# Tuning a helical minibinder against a CobQ/CobB/MinD/ParA domain

The surface this binder covers is made of two neighbouring helical stretches and a glycine-containing loop, with charged and nonpolar side chains close together. It belongs to a CobQ/CobB/MinD/ParA nucleotide binding domain-containing protein from Candidatus Coproplasma. All structures and outcomes here are computed predictions, and real binding may differ.

Target sequence: MAKKIFFTSSKGGAGATTVAAGTAFALSDSGERTLIVDGDNLSACALNVCGCGGMQVFTAEDYKNGICRAKQTVVQHPKYKNLYIMPTLNCSDEKAVLSAVSEVAGLFDFVLCDNAARAACGQAVIVTEPYTPSVKAADAKIAALRDGGMHIGGVIINKANGGLILSGKTGYPEDIARMLNAPLLAAVPEDLDLTLGQWRAYSMRYFKIIAARLKGKNVKLPHIEAGYTGAGGYFRRRLREKV

Starting binder, 63 residues: MLSEEERERLRRRVERYLRRVRRQALDEMLQMPDPQDANAKMKKYLRLQDRVRENFKRQVELN

Predicted complex (target, then binder):
């Protein structure tokens, strides 16, 4: 039976689509058949972030109109053979999307619903930045989801900055999760390559940790600030900051 | 000794109180221009949360 997980951002720009995509890459690479449901009806953001733009033949609207089966709306990733994407471009009908997800979910180990198909999901993962406006928005979103009966699987502190943590300008990821009264699933450092759409090996380290923890493994979370201490940390920081 | 239902009801009351205090703390943090002050406010809230939850455990587990 597929684990269906609702991914959502605390606010716009927090990076839930990027985190869902990276997690799906890691799950797929580890052998888990993984579906991303792309909730962006306007731009197919998750489809494009995954590098699959333009690959859909039958649309969610075609499925809604009885032209095709739900399986035919699903795009298989050309390199990550266990990764699949279901776009919802030009189809804002939640019932049709839920129906399509229900039809195909049995084919997958994981279904990551990127701001879509919330009612199909057994848990939510909230992606937030470590800054007060984002954390306040995360608190409100967690409360609303819990009031609606959703289990909170955890929070991901995205775009964490080790220098800001050490200087006391942002909280440690574990403290932010404690304030939000939710498990810390992971922290992901701010990463210019991810912002530019590049999935480098060091970026993937953090998504592999998220994937392992979603699989139920007790993987230790790295400390984001650790790269900012000692001589080696100083050198790595200067290279990353100049690039 | 309190029943499991009574313990759960009291736990929910405590968590509703903490939810309200948390929301107020976040509102105050948002109004602080110095991010180090906002972070200190968060740490103060976490100390309160710890004290409240530890006191609940002590009172409910001892009774």

The binder's first helix lies along the target's Thr132 to Asp147. Its second helix runs from the target's Ser167–Gly171 loop across Asp175 to Asn181, and both helices meet target Met179. Every substitution is in the binder, and each variant is made from and compared with the running best, initially the starting design.

## Glu15→Asp, Gln36→Glu, Arg53→Tyr

Predicted binding is essentially unchanged. Glu36 stays against target Lys169 but loses the hydrogen bond to the Ser167 backbone, as expected when an amide donor becomes a carboxylate. Tyr53 only grazes target Asn181, where arginine formed a hydrogen bond, and Asp15 sits clear of the target. These peripheral bonds may be dispensable, or offset by binder Arg19's new contact with target Ala143. The starting design stays.

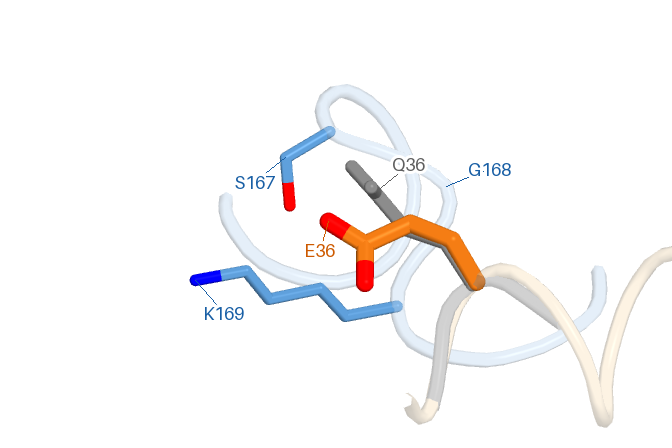
Gln36→Glu beside target Ser167, Gly168 and Lys169, with the old side chain gray, the new one orange and target residues blue. Dashes in these pictures mark polar contacts in a single prediction; some don't hold up in repeat predictions, and the text doesn't count them.

## Glu15→Gln, Gln36→Arg, Leu46→His

This variant is expected to be a much weaker binder, and it has no reliable docked structure. Leu46, on the second helix, rested against target Asp175, Arg178 and Met179, a site that polar histidine may fill poorly. Arg36 could also repel target Lys169, so the cause is uncertain.

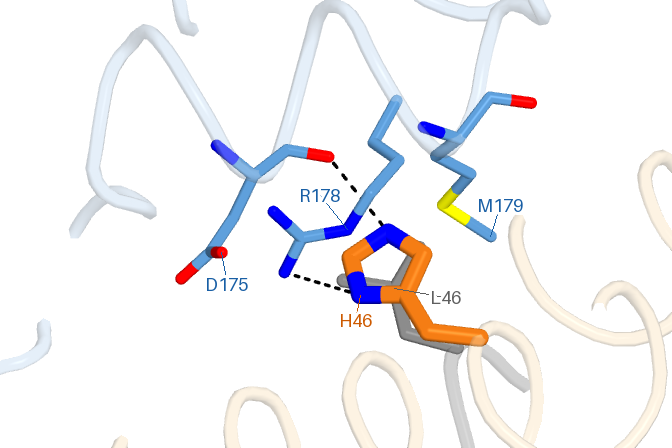
Leu46→His with target Asp175, Arg178 and Met179.

## Arg19→Glu, Asp27→Thr, Leu46→Lys

Predicted affinity decreases sharply, leaving the binder's placement unresolved. The first helix gives up the side chains that formed salt bridges, Arg19 with target Asp147 and Asp27 with target Lys136. Lys46 also puts a positive charge where leucine met target Arg178. Any of these could be costly.

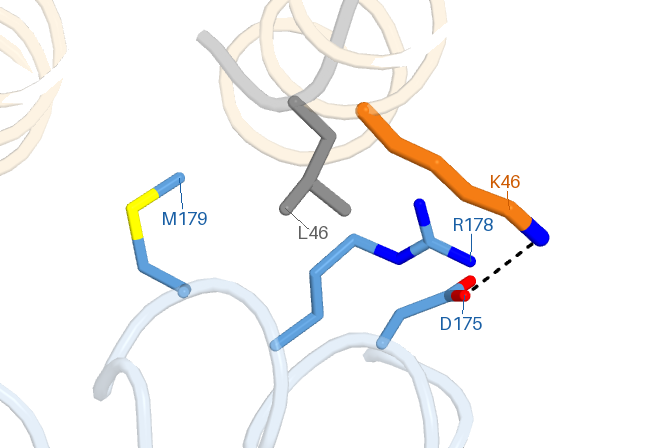
Leu46→Lys near target Asp175, Arg178 and Met179.

## Ala38→Gln, Lys43→Leu, Tyr45→Phe

Predicted binding is improved. On the second helix, Gln38 reaches far enough to hydrogen-bond with target Thr132, which alanine only brushed. Leu43 lightly touches target Asp175, where lysine had no lasting contact, and Phe45 keeps tyrosine's contact with target Met179 without the hydroxyl.

The new bond and more nonpolar surface plausibly outweigh several losses, including binder Arg22's salt bridge to target Asp139 and binder Met29's contact with target Met179. No substitution can be credited alone, and all three enter the running best.

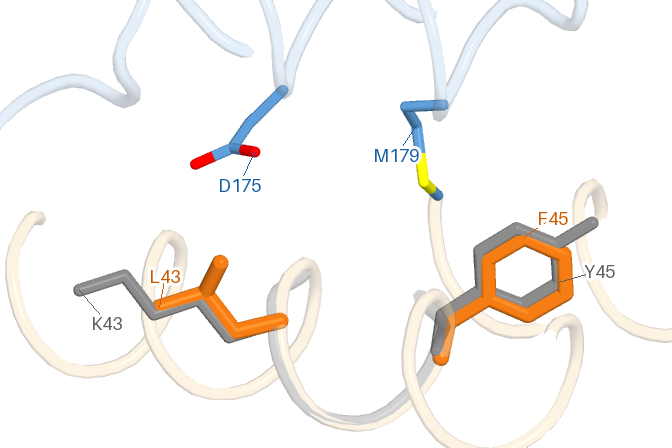
Tyr45→Phe and Lys43→Leu with target Asp175 and Met179.

## Glu15→Met, Met29→Leu, Leu30→Phe

Here predicted affinity decreases greatly. Leu29 leans on target Met179 instead of Thr132, while Phe30 keeps target Thr132 and Pro133 but loses Lys136. Met15 remains marginal. The branched leucine and rigid ring may fit this end of the first helix less well, though such modest contact changes hardly explain so large a drop.

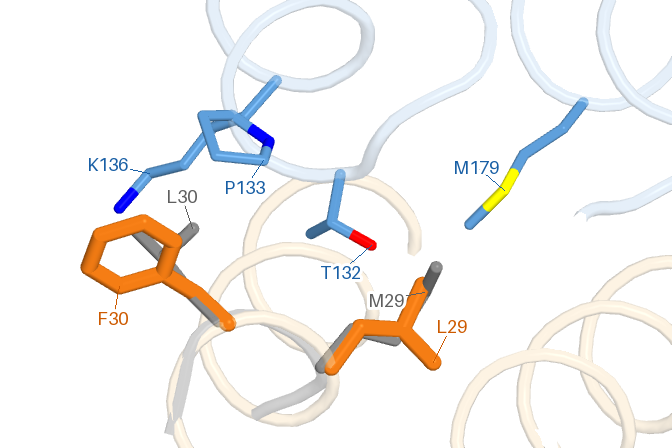
Leu30→Phe and Met29→Leu among target Thr132, Pro133, Lys136 and Met179.

## Arg7→Lys, Gln24→Arg, Gln36→Gly

Predicted affinity stays about level, and the running best is retained. Positions 7 and 24 are away from the interface before and after. Gly36 loses the hydrogen bond to target Ser167 and only skims Gly168 and Lys169, again suggesting that the glutamine contributes little.

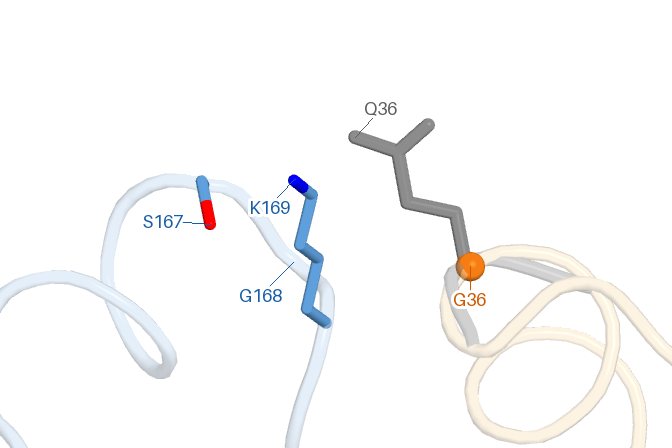
Gln36→Gly beside target Ser167, Gly168 and Lys169.

## Met29→Tyr, Pro35→Val, Arg53→Leu

Predicted binding is strongly reduced, with no dependable model of the complex. Tyrosine may be too bulky where Met29 met target Thr132. Valine removes a proline that touched target Lys169 and probably helps start the second helix. Leu53 cannot hydrogen-bond to target Asn181, although losing that bond was tolerated earlier.

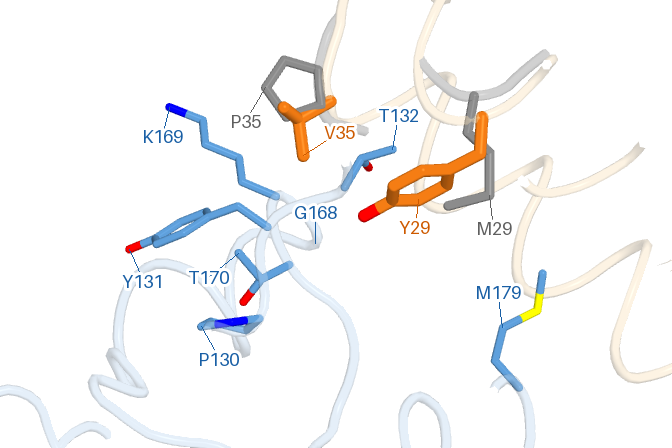
Met29→Tyr and Pro35→Val, superposed on the running best, near target Thr132, Lys169 and Met179.

## Glu15→Met, Arg19→Trp, Leu30→Gln

A weaker binder is expected from this combination. Trp19 gives up the salt bridge to target Asp147 for glancing contacts with Asp139 and Ala143. Gln30 trades leucine's packing against target Thr132, Pro133 and Lys136 for a hydrogen bond to that lysine, and Met15 is out of contact. The lost charge pair is a plausible cause, even though binder Arg22 regains its bridge to target Asp139.

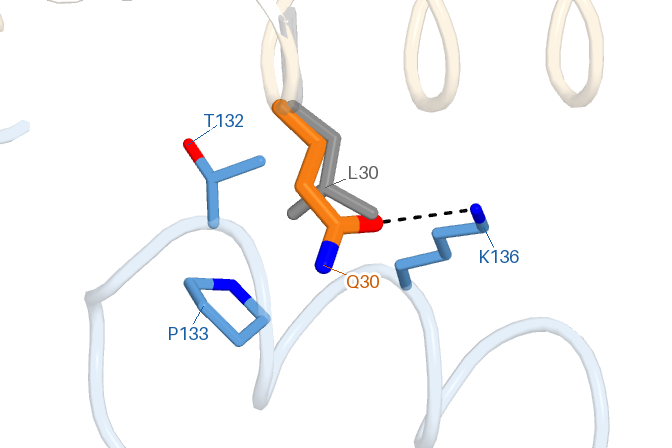
Leu30→Gln with target Thr132, Pro133 and Lys136.

## Leu30→Phe, Pro35→Thr, Gln36→Tyr

Predicted affinity decreases. Phe30 this time keeps all of leucine's target partners. Thr35 still touches target Lys169 and adds a hydrogen bond to its backbone, while Tyr36 leaves Ser167 and Lys169 for Gly168. The contacts offer no clear explanation, but losing proline's rigidity could matter.

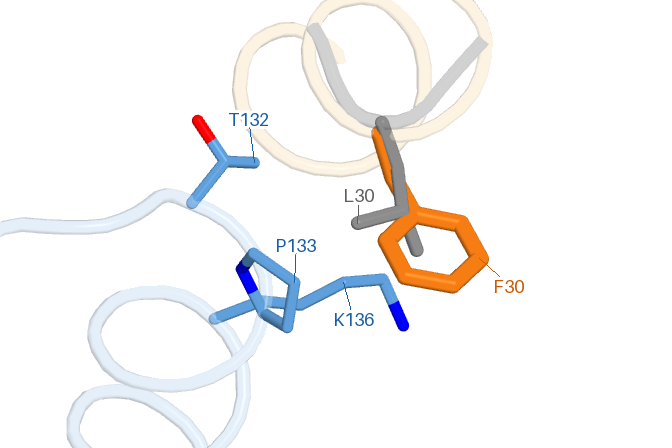
Leu30→Phe against target Thr132, Pro133 and Lys136.

## Leu26→His, Gln36→Glu, Leu46→Trp

The variant is expected to bind far more weakly and cannot be placed with confidence. Glu36 was tolerated before, which points toward the leucines. Leu26 sat centrally among target Lys136, Asp139 and Met179, where histidine may bury polar atoms unfavorably. Tryptophan may overfill the site of Leu46.

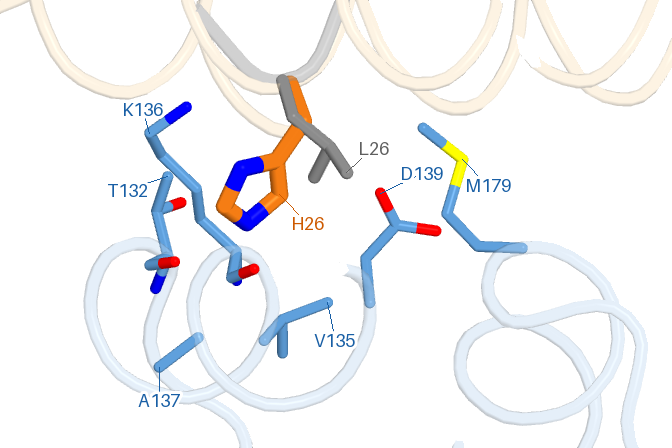
Leu26→His, superposed on the running best, near target Lys136, Asp139 and Met179.

## Ala25→Val, Asn39→His, Leu46→Tyr

Again predicted binding is greatly reduced, and the docking is uncertain. Tyr46 puts another ring into the leucine's site. Val25 adds bulk where alanine just reached target Met179, and His39 replaces the asparagine that hydrogen-bonded to the target's Gly168 backbone. Crowding is possible at each position.

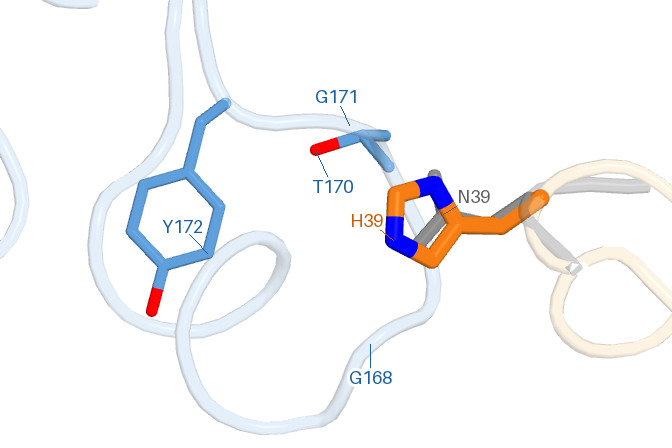
Asn39→His beside target Gly168, Thr170, Gly171 and Tyr172.

## Arg22→Glu, Pro35→Asp, Arg53→Gln

Predicted affinity decreases steeply, and no trustworthy binding arrangement emerges. Arg22 lay against target Asp139 and Met179 and hydrogen-bonded to the Met179 backbone. Glutamate cannot donate that bond and may repel the aspartate. The loss of Pro35 and the shorter reach from position 53 toward target Asn181 could also contribute.

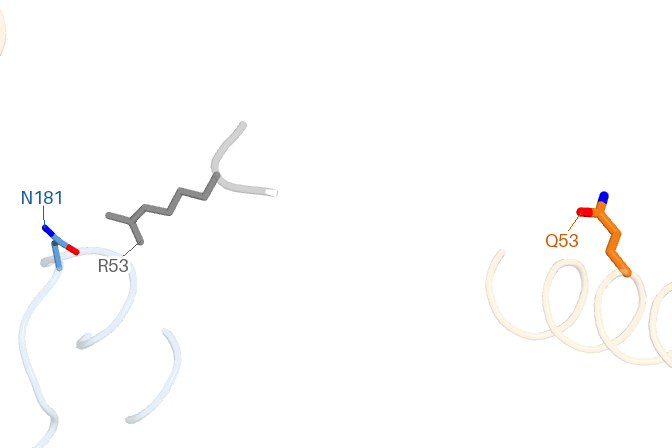
Arg53→Gln, superposed on the running best, with target Asn181.

## Met42→Asp, Leu43→Met, Leu46→Asn

A far weaker binder is expected, with no settled position on the target. Met42 covered target Asp175, Ile176 and Met179, beside the patch held by Leu46. Short polar replacements probably strip away this nonpolar core, and Asp42 may also repel target Asp175. Met43 is a milder change at the edge.

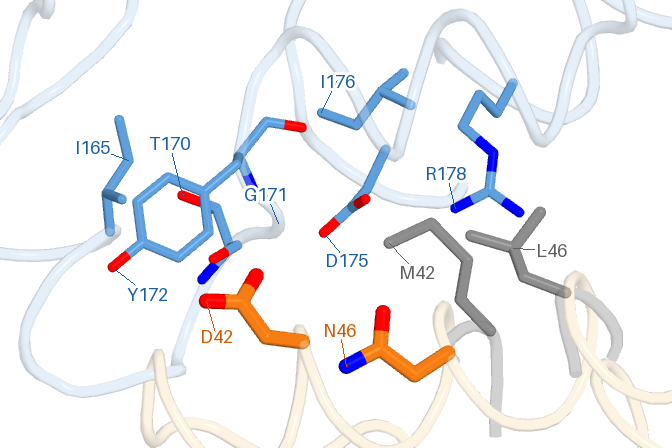
Met42→Asp and Leu46→Asn, superposed on the running best, near target Asp175, Ile176 and Arg178.

## Ala25→Pro, Met29→Asn, Pro35→Ser

Predicted binding is reduced by a wide margin, and the complex is poorly defined. Proline at 25 probably distorts the first helix near target Met179. Asn29 offers less nonpolar surface to target Thr132, and Ser35 removes the ring that met target Lys169. Folding and fit may both suffer.

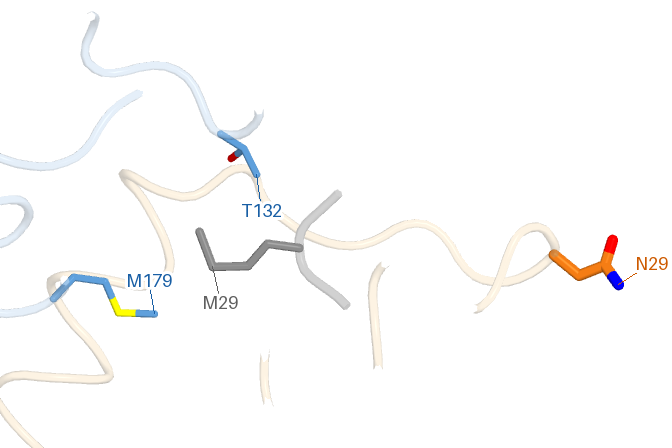
Met29→Asn, superposed on the running best, with target Thr132 and Met179.

## Leu30→Glu, Asn39→Ile, Leu48→Phe

Predicted affinity increases. Glu30 lets go of target Thr132 and Pro133 but forms a salt bridge with Lys136, a charge pairing that neither phenylalanine nor glutamine could offer. Ile39 exchanges the hydrogen bond to target Gly168 for packing against Thr170 and Gly171; glycine leaves the loop backbone open to such an approach. Position 48 stays off the interface.

Binder Arg23 also pairs with target Asp139, though it comes near the like-charged Lys136. The individual contributions are unknown, and the whole variant becomes the running best.

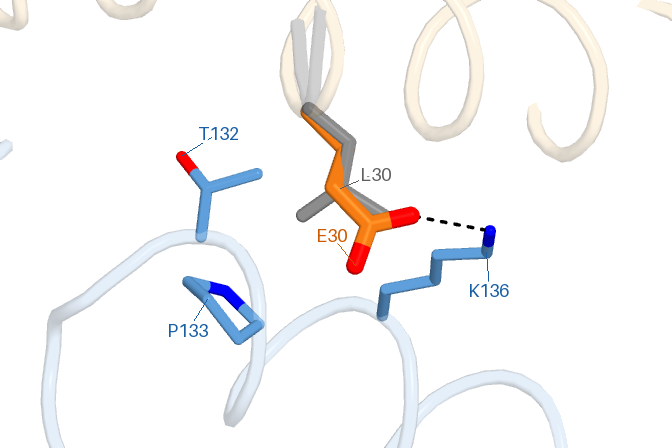
Leu30→Glu with target Thr132, Pro133 and Lys136.

## Arg19→Gln, Gln36→Gly, Leu46→Ile

Predicted binding is reduced. Gln19 hydrogen-bonds to target Asp139 in place of arginine's salt bridge to Asp147. Gly36 loses the bond to target Ser167, while Ile46 keeps leucine's contacts with target Asp175, Arg178 and Met179. Since Gly36 was tolerated earlier, losing Arg19 is the likeliest cause.

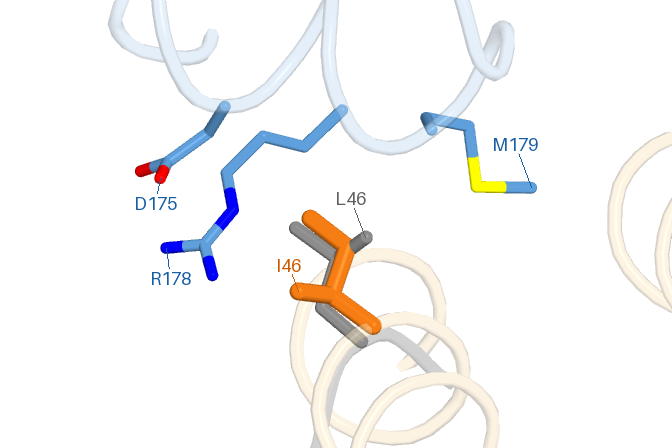
Leu46→Ile against target Asp175, Arg178 and Met179.

## Arg13→Glu, Ile39→Val, Leu46→Ile

This variant is expected to be a stronger binder. The smaller Val39 keeps target Thr170 and Gly171 and adds Lys169, which binder Gln36 also touches again, suggesting a closer fit to the loop. Ile46 preserves leucine's contacts, and position 13 remains away from the target.

Ile46 was also in the preceding variant, so it looks compatible with the site without being a demonstrated gain. All three substitutions are carried forward.

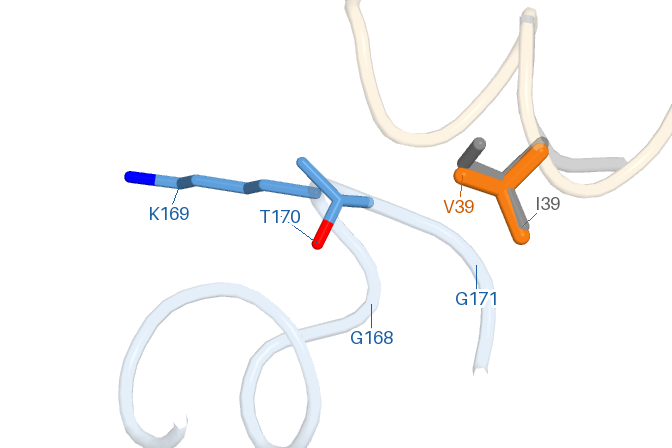
Ile39→Val beside target Gly168, Lys169, Thr170 and Gly171.

## The resulting design

That last variant is the best overall, with a confidently modelled interface and far stronger predicted binding than the start. It carries Arg13→Glu, Leu30→Glu, Ala38→Gln, Asn39→Val, Lys43→Leu, Tyr45→Phe, Leu46→Ile and Leu48→Phe.

Final sequence: MLSEEERERLRREVERYLRRVRRQALDEMEQMPDPQDQVAKMLKFIRFQDRVRENFKRQVELN

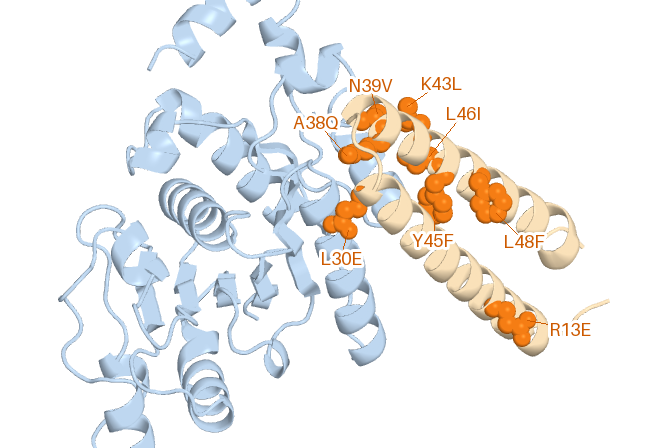
The whole final complex, with the target pale blue, the binder pale orange and side chains that differ from the start as orange spheres.

## What this target wants from a binder

Because substitutions came in groups, these preferences are inferences. The predictions favor a nonpolar centre around target Met179, supplied by binder Leu26, Met42, Phe45 and leucine or isoleucine at 46. Every variant with an aromatic, polar or charged residue at 46 fared much worse.

Around that centre, they favor complementary charges: binder Arg19 for target Asp147, Asp27 and Glu30 for Lys136, and Asp50 for Arg178. Binder Arg22 suits the site between target Asp139 and Met179. A small branched side chain at 39 fits the target loop, while binder Gln38 and Met29 meet target Thr132.

Binder positions 36 and 53 appear more forgiving. The predictions argue against replacing Arg19, Met29 or Pro35, placing phenylalanine at 30, or introducing polar side chains into the nonpolar centre.